Researcher: What is the target, and where does the binder sit?

Modeller: It is a ChrR-like cupin domain-containing protein from Pseudomonadota, possibly just one domain. The site spans strands, loops and a helical stretch, mixing hydrophobic and acidic residues. All structures here are computed, so every effect on binding is a prediction, not a measurement.

Researcher: The target sequence is: MSHSPNRNAFTHDIAWHPLGDFPHFQYNVLAVDLEREITDFLIRYEPNGRIFLHRHRSDTHTLVIQGEHRVFEPDGALKEIRPTGSYTTATADAPPHSEGGGADGAIVAYSTRGSADGVLFDVMDEAGSVVAQLSLADVAGLFDAQGRVPGR

The starting minibinder, of 85 residues, is: SLAEIVQAYFRAIYRLSKEIRRIGDSPEKRKLKRKLRRLRKELVKEFEKYEKELKEEVKKNPSLRVRFVAALGEPLLRYYKRLAR

Predicted complex (target, then binder):
């Protein structure tokens, strides 16, 4: 099966990792700076794929580098469509949302700064309860597990 | 719960690591580094127990919480074992 953005040199250099058995998206952690509380990572959303409901606990800057990024309200209603090239910023603790890709998927670059006592994301169920958290340490562990980063 | 215990260790380790990075070389810093190593070893033990319990839960009726934590399990266990040596 060919790569969706197969003529893009960027995608030829990126190894995409699933998060466990979650379908519809993959990641690549680009950098982690625990001292400055900075993470940079990519998410690839499959066509019409979506990630679970969450709340960012850090200031987050995003850039849509391929495809169409979709943002959803907790009830599933489409909130925003961000085409390729869209750059957005959001402060920590904005209302929860889910995210996904359009009909051709999306590749989105994220850069986070800061944390809530080490926490980057609250993972939430449909009732809005926090059921898990993703921390700076978790991202460092994922980065370590990749074994490969540009320049290493 | 065991999940909450593991998360508490993650937070404690994070806070201690941050404090250690702010301190210059000293007997105090070395003492804190030893404490950090002990906490990481304790986390590894708790996480191994949790991972066993989690594998059974995943087979039956995995909630979002179970699926998410299971997804992080192996990478994090390997990472913390490396740091605890």
């Amino acid at each position: 099966m060919s790569h969706s953005p197969n003529r893009n040199a960027f995608t030829h250099d990126i190894a995409w990792h699933p998060l466990g058995d979650f379908p519809h998206f993959q990641y690549n952690v680009l950098a982690v700076d625990l001292e400055r509380e900075i993470t940079d990572f990519l998410i690839r959303y499959e066509p019409n794929g979506r990630i679970f409901l969450h709340r960012h606990r850090s200031d987050t800057h995003t850039l849509v580098i391929q495809g169409e990024h979709r943002v959803f309200e907790p009830d599933g209603a489409l909130k925003e469509i961000r085409p390729t090239g869209s750059y957005t910023t959001a402060t920590a603790d904005a209302p929860p949302h889910s995210e996904g890709g359009g009909a051709d998927g999306a590749i989105v670059a994220y850069s986070t700064r800061g944390s809530a006592d080490g926490v980057l994301f609250d993972v939430m169920d449909e009732a809005g309860s926090v059921v898990a958290q993703l921390s700076l340490a978790d991202v460092a562990g994922l980065f370590d597990a990749q074994g490969r980063v540009p320049g290493r | 719960s065991l999940a909450e215990i593991v998360q508490a260790y993650f937070r404690a380790i994070y806070r201690l690591s941050k404090e250690i990075r702010r301190i210059g070389d000293s007997p105090e810093k070395r003492k804190l580094k030893r404490k950090l190593r002990r906490l990481r070893k304790e986390l590894v033990k708790e996480f191994e127990k949790y991972e066993k319990e989690l594998k059974e839960e995943v087979k039956k009726n995995p909630s979002l919480r179970v699926r998410f934590v299971a997804a992080l399990g192996e990478p994090l266990l390997r990472y913390y074992k490396r740091l605890a040596r």

What does Y14H, in the binder's first helix, do?

Modeller: The modelled interface improves. Binder Tyr14 hydrogen-bonds to target Glu37 and rests against Asp117, Gly118 and Leu136. His14 gives up Glu37 and Leu136 but hydrogen-bonds to the Gly118 backbone, so a smaller polar ring may suit this loop. This mutant becomes the template, the design on which further substitutions are made.

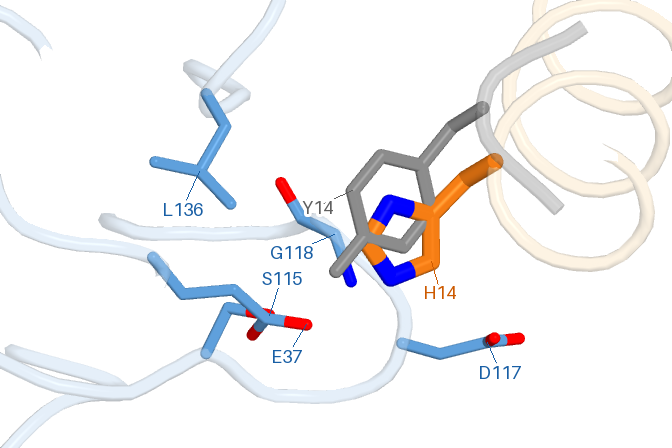
Y14H near target Glu37, Asp117 and Gly118, with the old side chain gray, the new one orange and target residues blue. Each close-up shows one of several predicted models, with close polar atoms joined by dashes; the discussion ignores those that don't recur across predictions.

Researcher: What about Y79L with R82N, in the third helix?

Modeller: The pair is expected to hurt, so the template stays. Binder Leu79 still meets target Ala140, Gly141 and Asp144 but misses Pro150, and binder Asn82 loses arginine's salt bridge to Asp144. Shorter reach, lost charge or both could be responsible.

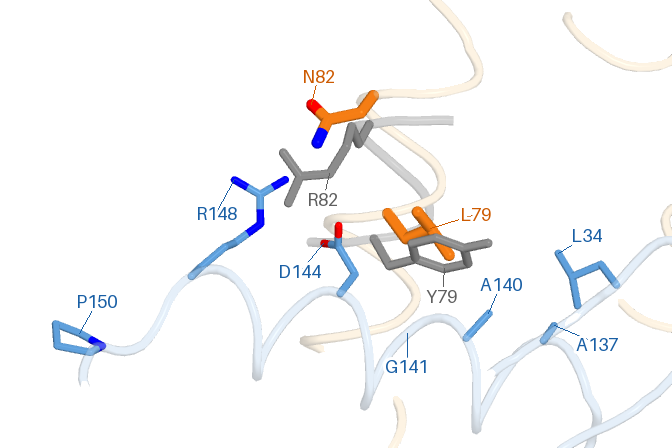
Y79L and R82N near target Ala140, Gly141, Asp144 and Pro150.

Researcher: And F10E with R11K, in the first helix?

Modeller: These are expected to help, and both enter the template. Binder Phe10 only grazes target Asp138, whereas Glu10 hydrogen-bonds to target Ser135, perhaps outweighing repulsion from Asp138. Binder Lys11, like the arginine it replaces, makes only glancing contact. Neither substitution can be credited alone.

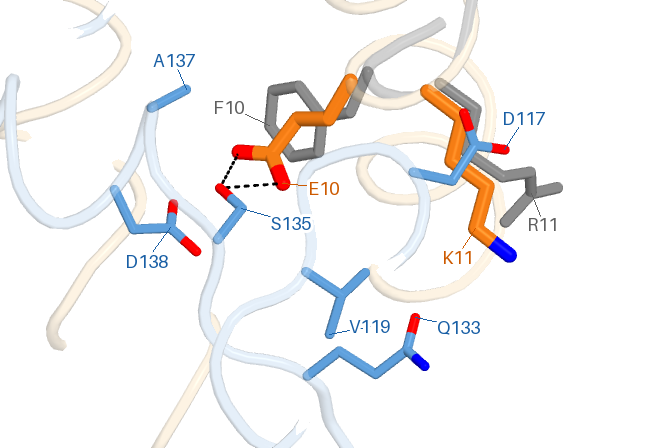
F10E and R11K near target Asp117, Gln133, Ser135 and Asp138.

Researcher: How do L72I and Y79F fare in the third helix?

Modeller: Together they improve the modelled interface and are carried forward. Binder Ile72 keeps target Asp138 but lets go of Leu19, Leu134 and Leu142. Binder Phe79 retains tyrosine's contacts and adds target Leu34 and Pro150, while binder Lys11 gains a hydrogen bond to target Gln133. A ring without the hydroxyl may settle better against that largely nonpolar patch, though its share is uncertain.

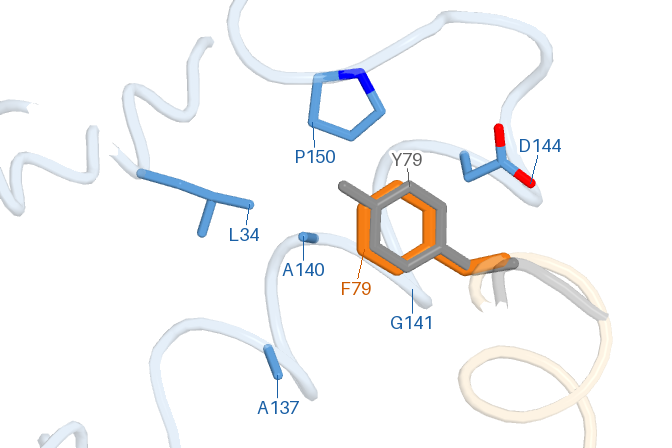
Y79F near target Leu34, Ala140, Gly141, Asp144 and Pro150.

Researcher: What happens with L2N and P75S?

Modeller: The modelled interface deteriorates. Binder position 2, in the first helix, has no lasting target contact either way. In the third helix, binder Pro75 lies against target Gly141 and Leu142, which Ser75 only brushes. The hydrogen bonds from binder Glu10 and Lys11 also disappear, although binder Gln7 gains one to target Gln133.

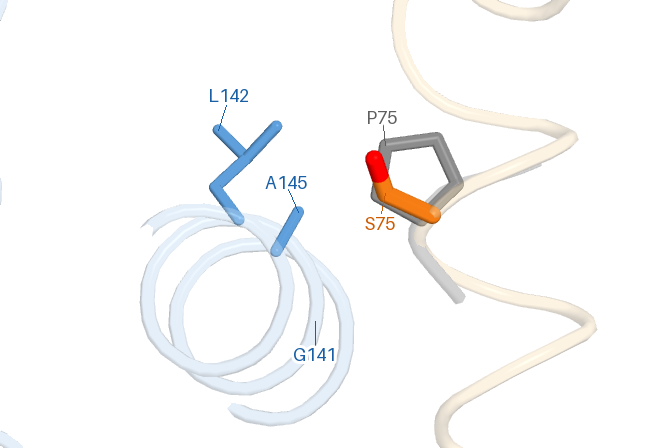
P75S near target Gly141, Leu142 and Ala145.

Researcher: Suppose P75S comes with I23L.

Modeller: That is also expected to hurt. Binder position 23 sits in a loop and engages the target in neither form. Ser75 keeps proline's contacts here, but binder Lys11 loses its hydrogen bond and binder Phe79 parts from target Leu34.

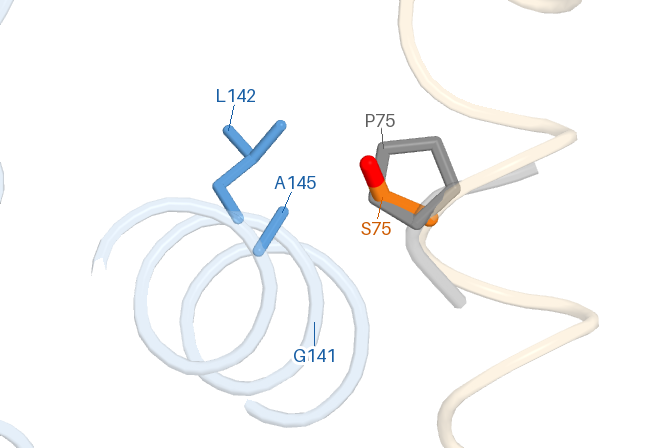
P75S beside target Gly141, Leu142 and Ala145.

Researcher: And R22K with P75S?

Modeller: Again the modelled interface deteriorates. Neither arginine nor lysine at binder position 22, in the first helix, holds a target contact. Ser75 stays against target Gly141 and Leu142, yet binder Lys11 and Phe79 suffer the same losses.

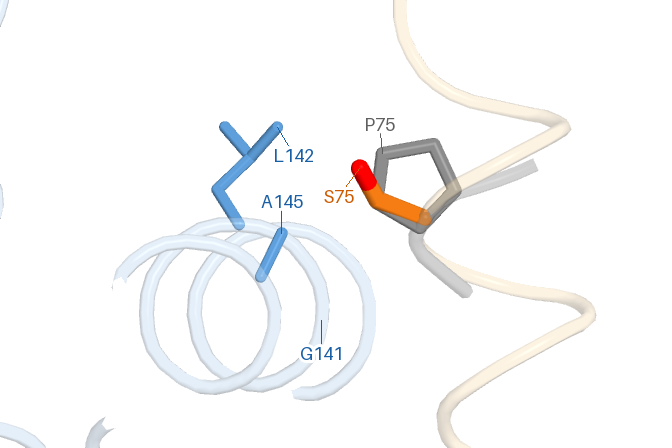
P75S with target Gly141, Leu142 and Ala145.

Researcher: What about the neighbouring substitutions P75S and L76F?

Modeller: They are expected to hurt. Ser75 preserves the local contacts, but binder Leu76 rests on target Ala137, whereas Phe76 merely skims Asp138. In the binder's first helix, Gln7, Lys11 and Arg15 each lose an interaction.

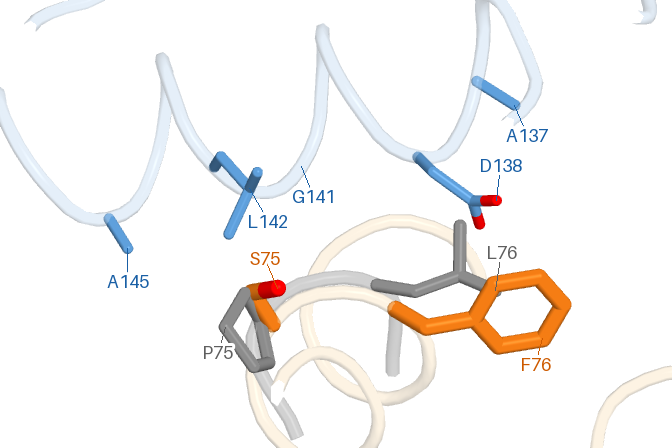
P75S and L76F near target Ala137, Asp138, Gly141 and Leu142.

Researcher: How does P75S do with R82K?

Modeller: This mutant's modelled interface deteriorates too. Binder Lys82 keeps the salt bridge to target Asp144, but packs less against it and lies near the like charge of target Arg148. Ser75 retains its neighbours, while binder Lys11 loses its hydrogen bond.

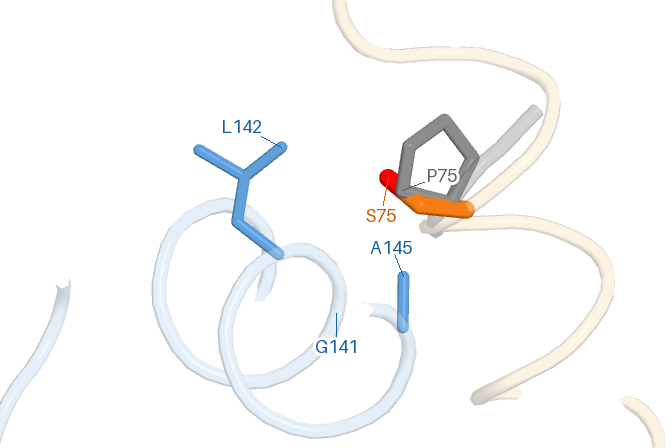
P75S alongside target Gly141, Leu142 and Ala145.

Researcher: What does P75S do alone?

Modeller: It is expected to hurt by itself, so it may account for much of those paired results. Serine still touches target Gly141 and Leu142, and the only loss is the distant bond from binder Lys11 to target Gln133, so local contacts don't explain it. Proline's nonpolar ring or its constraint on helix shape may matter. The template keeps Pro75.

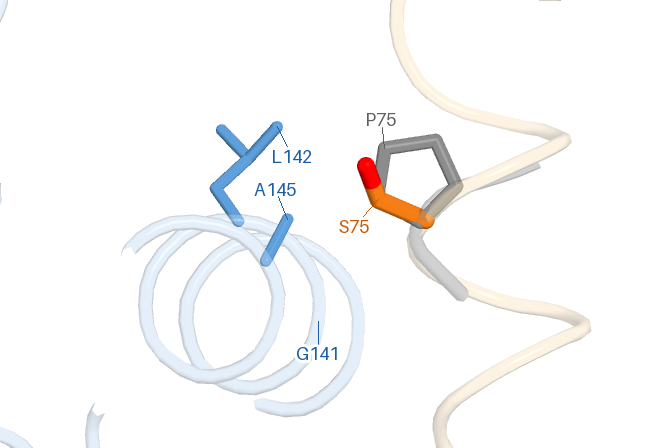
P75S and target residues Gly141, Leu142 and Ala145.

Researcher: And R82K alone?

Modeller: The modelled interface is about the same, and Arg82 stays in the template. Both side chains lie against target Asp144 and form a salt bridge with it, suggesting that either positive residue serves.

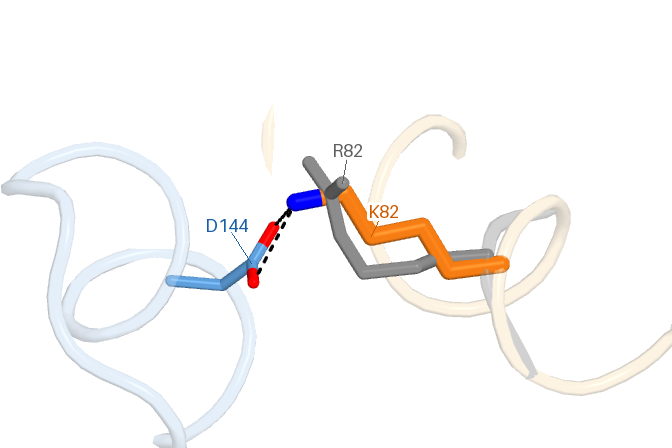
R82K beside target Asp144.

Researcher: What comes of R67K with L76R, both in the third helix?

Modeller: The modelled interface deteriorates sharply. Binder Lys67 keeps target Phe22 but loses arginine's salt bridge to Asp21. Binder Arg76 trades target Ala137 for a salt bridge to Asp138, and the hydrogen bonds from binder Glu10 and Lys11 vanish. The new charge pair apparently cannot offset the losses, though either substitution could be to blame.

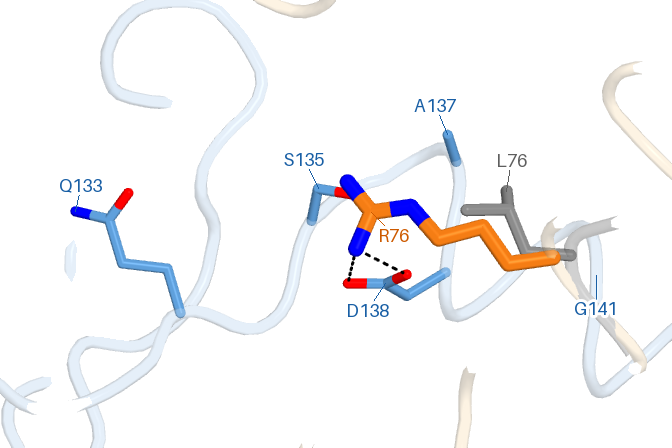
L76R near target Ser135, Ala137 and Asp138.

Researcher: How about L76F by itself?

Modeller: It is expected to hurt. Binder Phe76 contacts target Asp138 instead of Ala137, and binder Gln7, Lys11 and Arg15 again lose interactions. As with arginine here, a larger side chain may nudge the first helix out of position.

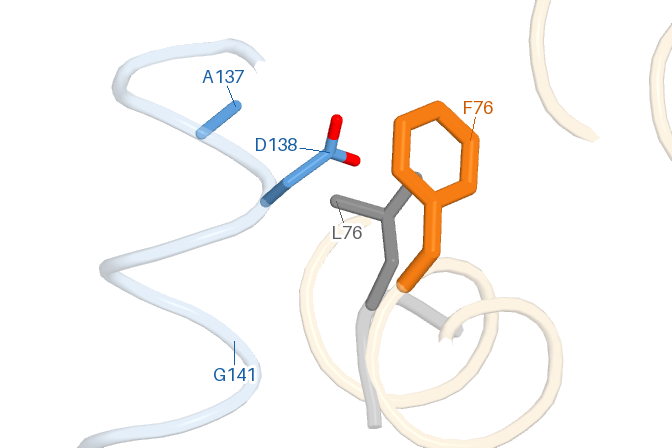
L76F near target Ala137, Asp138 and Gly141.

Researcher: What about E10S with Y80K?

Modeller: That pair is expected to hurt badly. Binder Glu10 hydrogen-bonds to target Ser135, and binder Tyr80, in the third helix, leans on target Ala137. Neither replacement maintains a target contact. Serine is probably too short and lysine a poor stand-in for a ring, but their effects can't be separated.

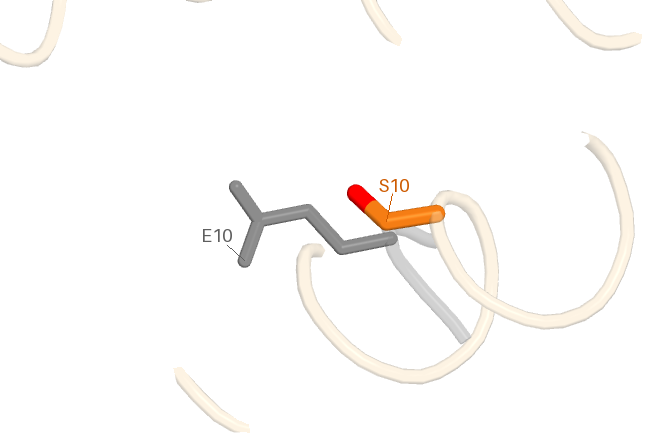
E10S, with the old binder overlaid on the new pose and no target residue near enough to draw.

Researcher: And Q7T with R65F?

Modeller: The modelled interface deteriorates greatly. In the first helix, binder Thr7 scarcely reaches target Gln133, against which Gln7 rests. In the third, binder Phe65 touches target Val131 and Ala132, but its ring cannot reproduce arginine's hydrogen bond to the Val131 backbone. Binder Lys11 loses its bond too, so polar contacts may matter more along this strand than added hydrophobic surface.

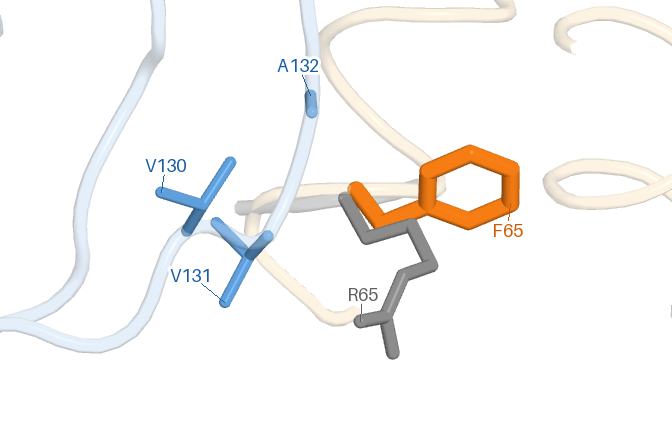
R65F near target Val130, Val131 and Ala132.

Researcher: What does S63T do?

Modeller: It leaves the modelled interface essentially unchanged and is not adopted. This binder loop position has no persistent target contact with either side chain. Neighbouring Leu64 picks up target Phe52 without evident benefit.

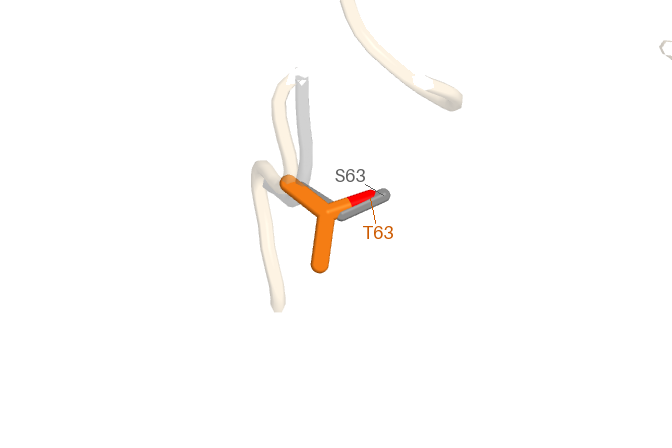
S63T, with no target residue near enough to draw.

Researcher: Which design comes out best overall?

Modeller: The template carrying F10E, R11K, Y14H, L72I and Y79F. Its interface is confidently predicted and improves greatly on the starting model. Its sequence is: SLAEIVQAYEKAIHRLSKEIRRIGDSPEKRKLKRKLRRLRKELVKEFEKYEKELKEEVKKNPSLRVRFVAAIGEPLLRFYKRLAR

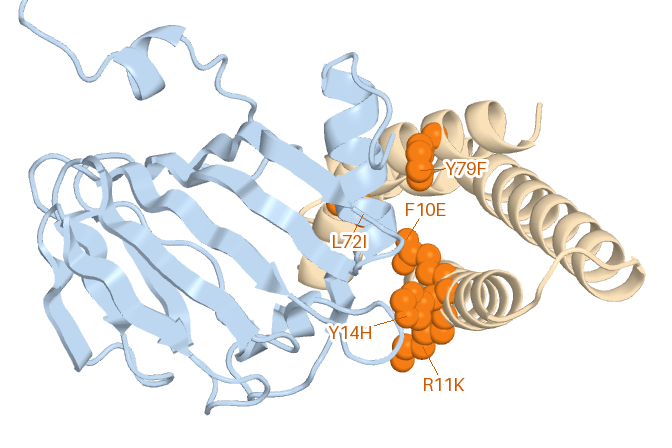
The final complex, with the target pale blue, the binder pale orange and side chains that differ from the start as orange spheres.

Researcher: So what does this target want from a binder?

Modeller: The predictions favor a polar first helix and a largely hydrophobic third helix edged with positive charge. In the first, binder His14 bonds to the target's Gly118 backbone, the only gain traced to a single substitution. Binder Glu10 reaches target Ser135, and binder Gln7 and Lys11 meet target Gln133. Once formed, the Lys11 bond is lost in every mutant that deteriorates, though that may be a symptom rather than a cause. Binder Arg15 and Lys18, never varied, pair with target Asp117 and Glu37.

In the third helix, binder Leu64, Phe68 and Ala71, also unvaried, cover a hydrophobic patch including target Leu19, Phe22, Phe52 and Val123. Further along the binder, the predictions favor Pro75, Leu76, Ile72 together with Phe79, and arginine or lysine at position 82 facing target Asp144. Paired substitutions also suggest keeping binder Arg65, Arg67 and Tyr80. The predictions argue against serine at 75, bulkier residues at 76, and giving up established hydrogen bonds or salt bridges for new contacts nearby.